A Helical Minibinder for a Streptomyces STAS Domain Protein

The starting design was a 65-residue minibinder that laid two helices against a STAS domain-containing protein from Streptomyces. Nobody measured binding here: every structure and outcome came from a predictive model.

The target: MSERTERSHRPDRETESTPDVDIVGRAAVVRPVGEIDIDTAPSLSRALAHALTFVATSRADRVVADCTRVTFCDSSGLNALLAARLRAVEAGTTIHLTNPAPQLQRLLQITGAATLFPRQDPT

The starting binder: NDDDDESDDERKRRRKIIKLLSLIIGLIYLIYRLKKSGDADPEDIELLEEILRREIRKLVKVLAQ

In silico complex, binder last:
Amino acid sequence: MSERTERSHRPDRETESTPDVDIVGRAAVVRPVGEIDIDTAPSLSRALAHALTFVATSRADRVVADCTRVTFCDSSGLNALLAARLRAVEAGTTIHLTNPAPQLQRLLQITGAATLFPRQDPT
Amino acid sequence: NDDDDESDDERKRRRKIIKLLSLIIGLIYLIYRLKKSGDADPEDIELLEEILRREIRKLVKVLAQ
Repeated sequence: MSERTERSHRPDRETESTPDVDIVGRAAVVRPVGEIDIDTAPSLSRALAHALTFVATSRADRVVADCTRVTFCDSSGLNALLAARLRAVEAGTTIHLTNPAPQLQRLLQITGAATLFPRQDPT
Repeated sequence: NDDDDESDDERKRRRKIIKLLSLIIGLIYLIYRLKKSGDADPEDIELLEEILRREIRKLVKVLAQ
């Protein structure tokens, strides 16, 4: 009896986080770190695809890419975000960005992609 | 068969090369378009050129392997 109580103190939660996707309320959150380039973009793409499966199974309503720890994003990183956004639209949702560094924000503006990724307004 | 194992690594390398070439070509076109329009902020061009240089260095490194 005591082991069940210790292990299941959160039985009413429907969805649990995974190593690459953090479930926060109704958001499936992906938190890339460092530079997103040809070497690291595949991991971002896989994590975003995984986050979208939580929306597809009604475990989340939206996907968030939390860029707080992203220091640089090149064309490979932008392509990963765009491809994930296309898949999100097919699933009836979108991809939000939070805390994009000035470099990433500028890249999105230059390419005309800024409006494709809703942001949390700090105000 | 050893060729099968080495072929997996060579397929990954070839896909990386093709991807980098596609990204570099797209970025060159974007920079060209922005310079032709005359509307681009010089700092935007500098950022794109930095990205282009980084991607070219990655390609050169892969080709040298």

On the binder's first helix, Lys16, Lys19 and Leu20 gathered around target Ile38, while Leu23 lay against target Ser75 and Ser76. The second helix ran from Asp44, paired with target Arg106, through the nonpolar Leu47, Leu48 and Ile51, to Arg54 and Lys58, which met the target's acidic loop of Glu35, Asp37 and Asp39. Binder Glu55 sat by target Asp74 and Ser75. This design was the initial baseline, the best so far against which a variant was judged.

The first mutation, L20K, gave a large predicted loss. Leucine had rested against target Ile38, and with lysine the model could not place the binder reliably. A charge is probably a poor partner for that hydrocarbon side chain.

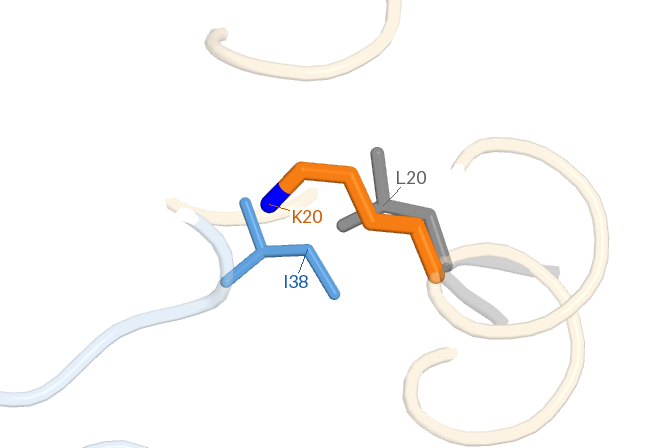
L20K beside target Ile38, overlaid on the earlier pose, with the old side chain gray, the new one orange and target residues blue. Only one of the repeated predictions is pictured each time, with dashes for its possible hydrogen bonds; the discussion ignores those that don't recur across predictions.

With K19Q, predicted affinity fell. Lysine had also touched target Ile38, presumably through its carbon stem, which glutamine may replace poorly, though the resulting complex was too uncertain to tell.

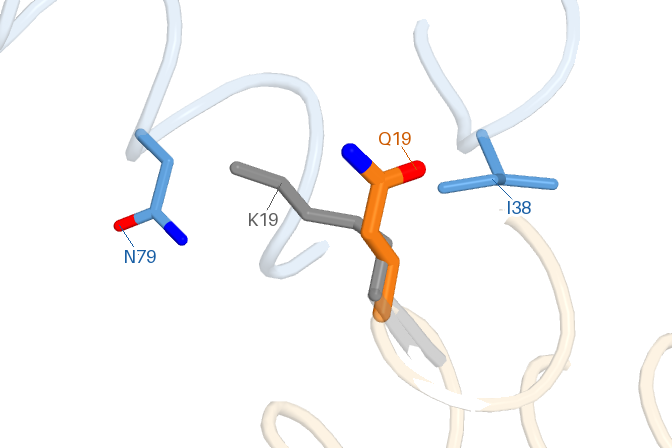
K19Q with target Ile38 and Asn79.

E55K was predicted to bind far more weakly. Glutamate had hydrogen-bonded to the side chain and backbone of target Ser75, while sitting near the like charge of Asp74. A positive charge might seem the natural remedy, yet no dependable binding arrangement emerged.

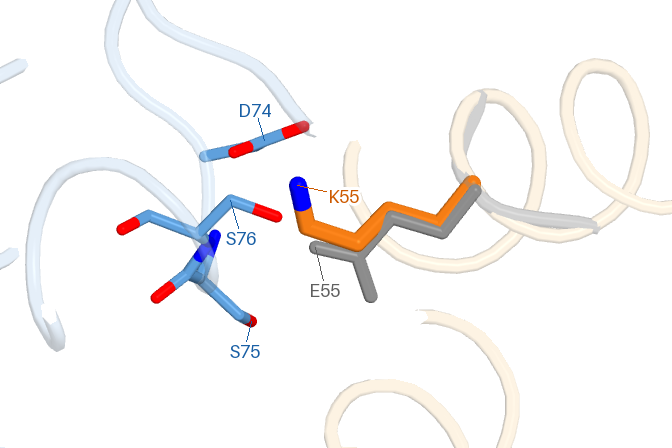
E55K on the earlier pose, with target Asp74, Ser75 and Ser76.

E55R also brought a steep predicted loss, and left the binder's position unresolved. Apparently, offering target Asp74 an opposite charge was not enough to make a long, basic side chain fit here.

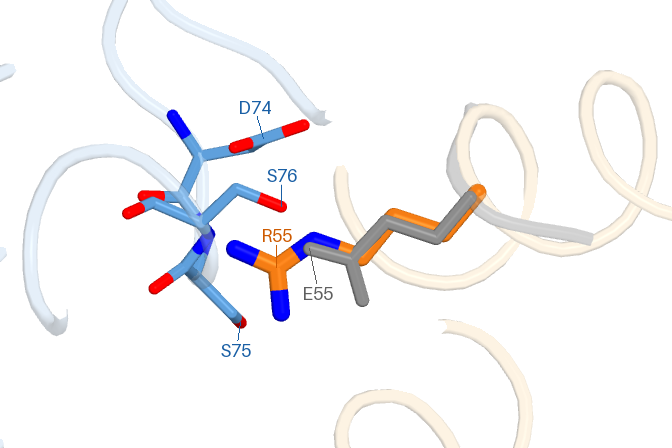
E55R on the earlier pose, with target Asp74, Ser75 and Ser76.

K19T produced a predicted gain and became the baseline. Threonine touched target Ile38 as lysine had, so the contacts alone do not explain it. Since glutamine had lost ground, a short, branched shape may have mattered more than removing the charge.

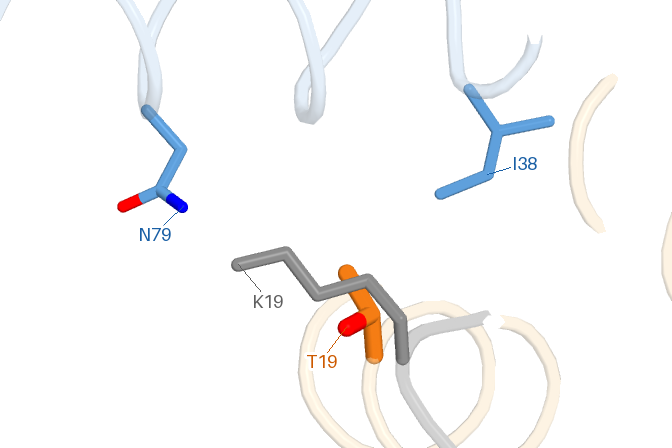
K19T with target Ile38 and Asn79.

Under K58E, the modelled interface deteriorated. Lysine had formed salt bridges with target Asp37 and Asp39. Glutamate kept a contact with target Ile38 but put a negative charge beside both aspartates, which likely repelled it.

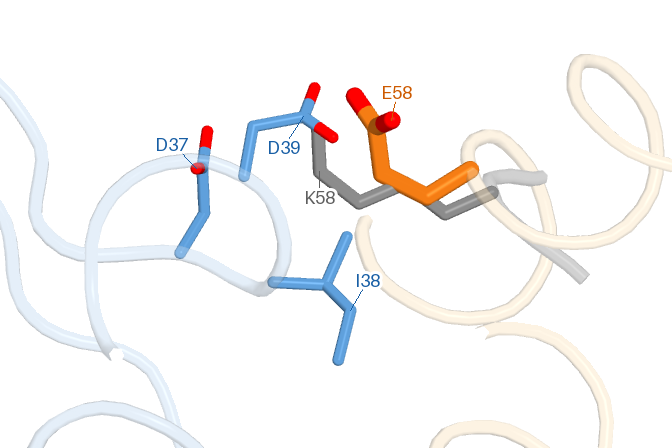
K58E with target Asp37, Ile38 and Asp39.

L48I was less likely to bind, by the model. Both isomers contacted target Ile110, and binder Leu30 and Leu34 now reached it too, so the cause is unclear. Added contacts need not mean a better design.

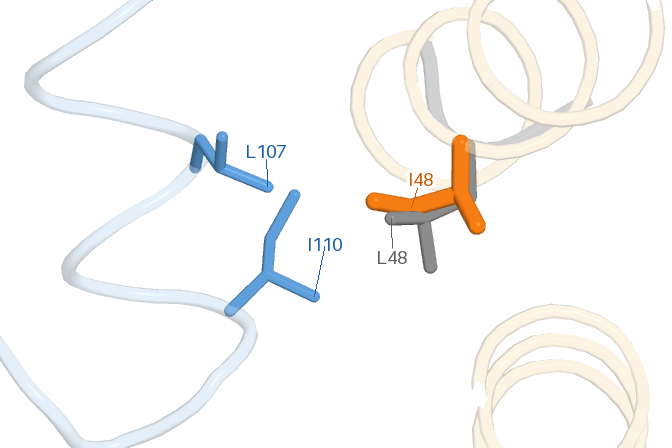
L48I with target Leu107 and Ile110.

Predicted affinity fell sharply with D44I. Aspartate had formed a salt bridge with target Arg106 and leaned on Ile110, and the variant found no convincing fit. Isoleucine cannot pair with arginine, which suggests that the charge was important.

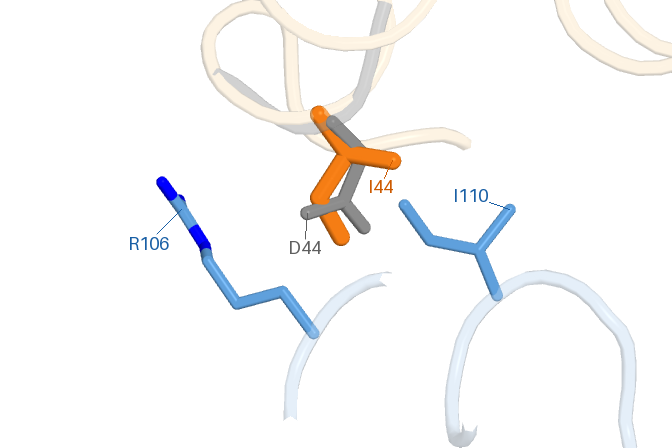
D44I on the earlier pose, with target Arg106 and Ile110.

I51M caused a large predicted loss. Isoleucine had nestled among target Phe72, Asp74 and Leu107, and with methionine the docking became uncertain. Both are nonpolar, so this site probably depends on shape as well.

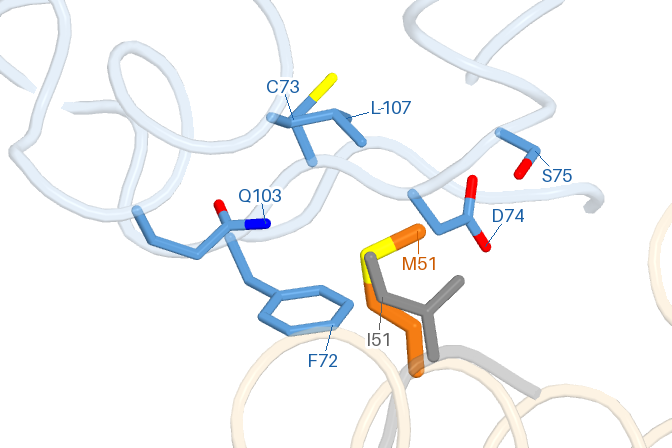
I51M with target residues including Phe72, Asp74 and Leu107.

I51H was likewise predicted to bind much more weakly, with no trustworthy placement. A flat, polar ring presumably could not reproduce isoleucine's fit against target Phe72 and Leu107.

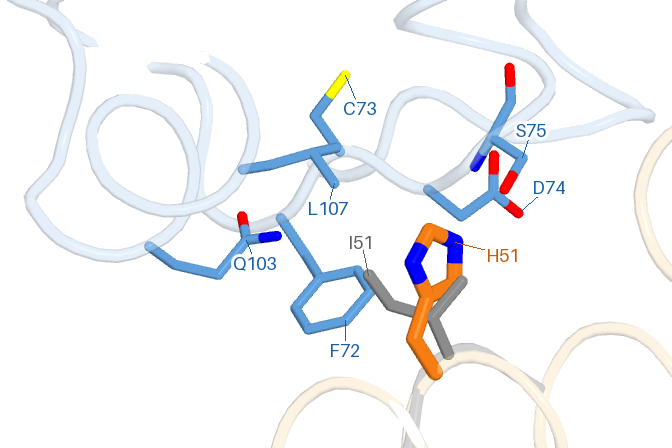
I51H on the earlier pose, with target residues including Phe72, Asp74 and Leu107.

With E55L, predicted affinity rose greatly, and the mutation joined K19T in the baseline. Leucine gave up the hydrogen bonds to target Ser75 and only grazed that residue and Asp74, but the clash of negative charges was gone. Given that lysine and arginine had fared badly, the likely lesson is that either charge is costly here, perhaps because the interface shields it from water.

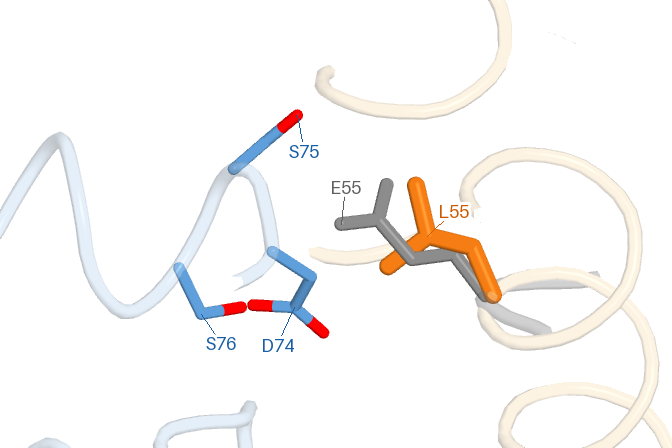
E55L with target Asp74, Ser75 and Ser76.

L23H made the modelled interface deteriorate badly. Histidine kept leucine's contacts with target Ser75 and Ser76, and added hydrogen bonds to both and to Asn79. Polar groups must shed water to make such bonds, and these may not have repaid that cost.

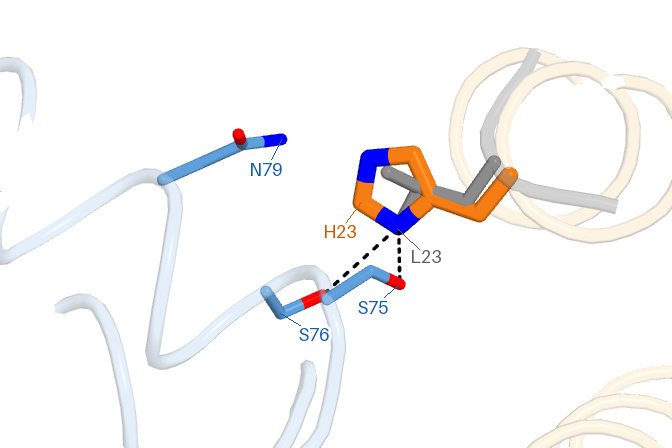
L23H with target Ser75, Ser76 and Asn79.

K58H was predicted to bind more tightly and was carried forward. Histidine traded the salt bridges with target Asp37 and Asp39 for a hydrogen bond to Asp37, while still lying against Asp37 and Ile38. Binder Leu47 also gained contact with target Phe72. A compact hydrogen-bond donor may suit this loop better than flexible lysine or negative glutamate.

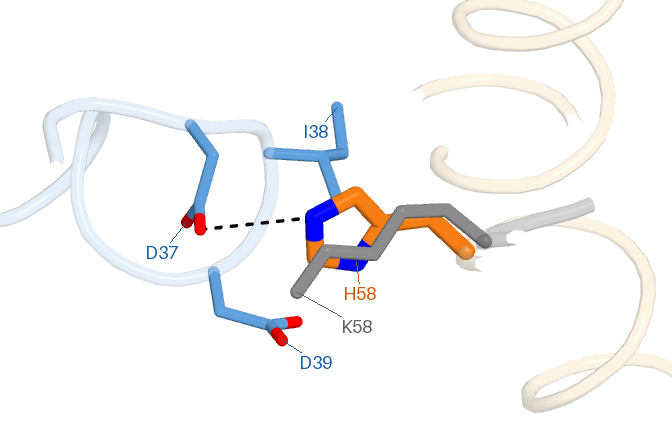
K58H with target Asp37, Ile38 and Asp39.

L23H, repeated on this new baseline, again gave a large predicted loss. Histidine hydrogen-bonded to target Ser75 and Asn79, but binder His58 lost its bond to target Asp37, and binder Leu47 parted from target Phe72. In both backgrounds, the model preferred leucine against this polar patch.

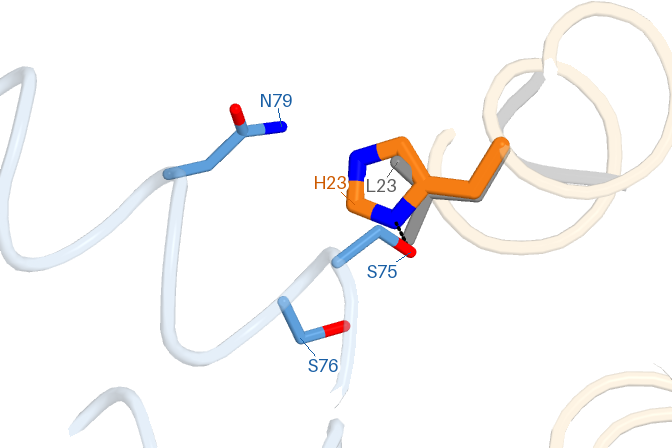
L23H in the His58 background, with target Ser75, Ser76 and Asn79.

The reversion L55E sent predicted affinity far down. The hydrogen bonds to target Ser75 returned, along with the like charge beside Asp74, and binder Leu47 lost touch with target Phe72 and Leu107. Those bonds again seemed not to be worth the charge.

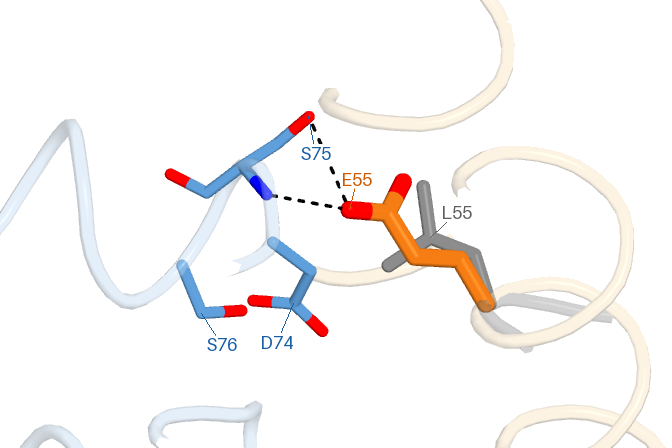
L55E with target Asp74, Ser75 and Ser76.

L47T was predicted to bind more weakly. Leucine had spanned target Phe72, Gln103, Arg106 and Leu107, whereas threonine reached only Arg106 and Ile110. Binder Glu43 picked up a contact with target Arg106, apparently too little to offset the lost nonpolar coverage.

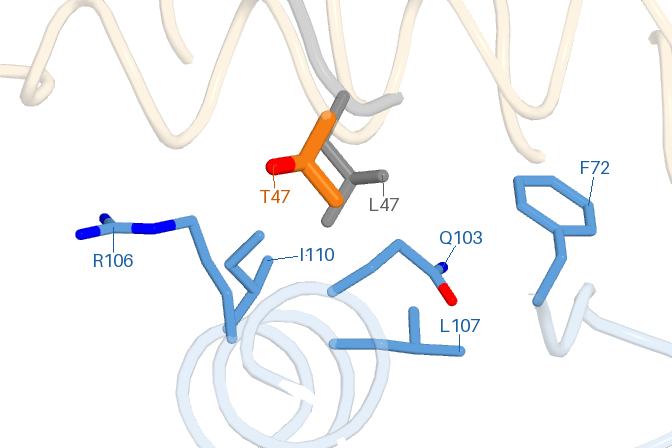
L47T with target Phe72, Gln103, Arg106, Leu107 and Ile110.

K16R led to a predicted loss. Arginine preserved the salt bridge to target Asp39 but no longer touched Ile38. Lysine seems to have done two jobs, pairing through its tip and packing through its stem.

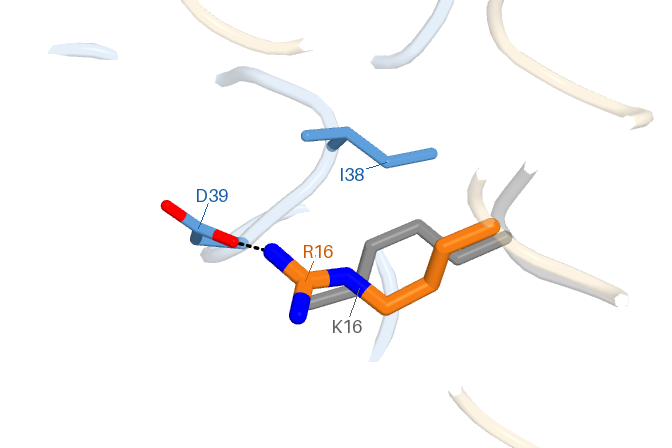
K16R with target Ile38 and Asp39.

By the model, L55A was much less likely to bind, and the complex was poorly defined. Leucine's faint contacts with target Asp74 and Ser75 hardly account for that, but the result suggests that the position needed bulk as well as neutrality.

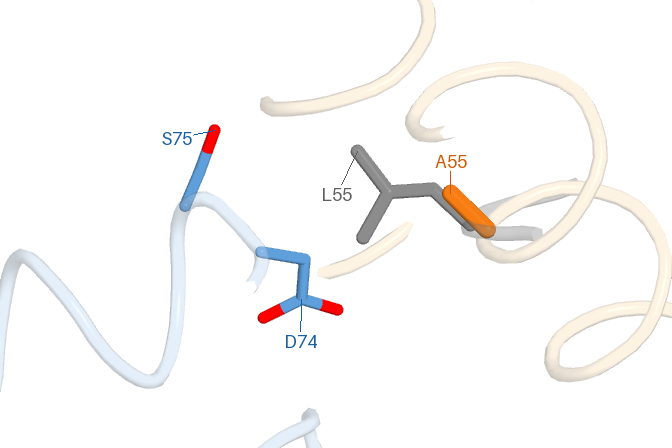
L55A with target Asp74 and Ser75.

L55K lowered predicted affinity severely. With lysine replacing the leucine that had skimmed target Asp74 and Ser75, the binder had no settled placement, consistent with a site that tolerates charge poorly.

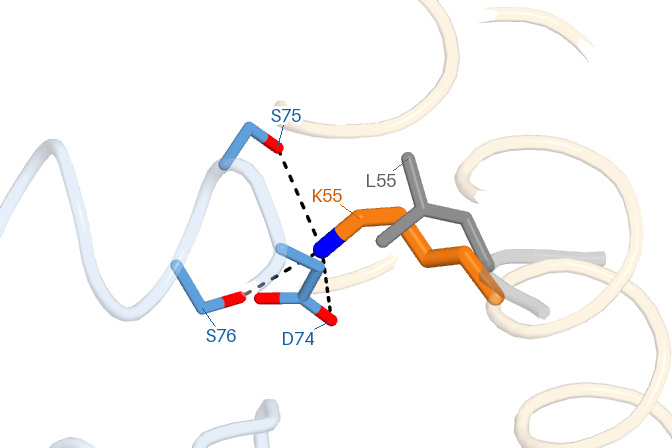
L55K with target Asp74, Ser75 and Ser76.

The best design was therefore K19T/E55L/K58H, with a confidently modelled interface and a large predicted gain over the start.

Its sequence: NDDDDESDDERKRRRKIITLLSLIIGLIYLIYRLKKSGDADPEDIELLEEILRRLIRHLVKVLAQ

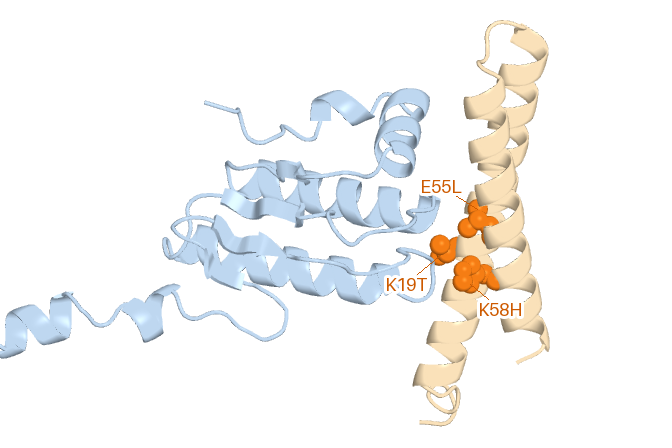
The final complex, with the target pale blue, the binder pale orange and the side chains changed by K19T/E55L/K58H as orange spheres.

So what does this target want from a binder? The predictions favor a nonpolar center, with binder Leu47 and Ile51 against target Phe72 and Leu107, binder Leu48 against target Ile110, and binder Leu23 over the two serines. Around target Ile38, they favor leucine at binder position 20, a short threonine at 19, and a lysine at 16 that also reaches target Asp39. Position 55, beside target Asp74, did best with a sizeable, uncharged leucine.

Around that center, the predictions favor matched polar partners: binder Asp44, joined in the final model by Asp41 and Glu43, at target Arg106; binder Arg54, never varied, at target Glu35; and binder His58 at target Asp37. On the binder, they argue against either charge or a tiny side chain at 55, an acid at 58, losing the acid at 44, and polar replacements at 20, 23, 47 or 51, even where new hydrogen bonds form. Conservative swaps deserve caution too, since those at 16, 48 and 51 all lowered predicted affinity.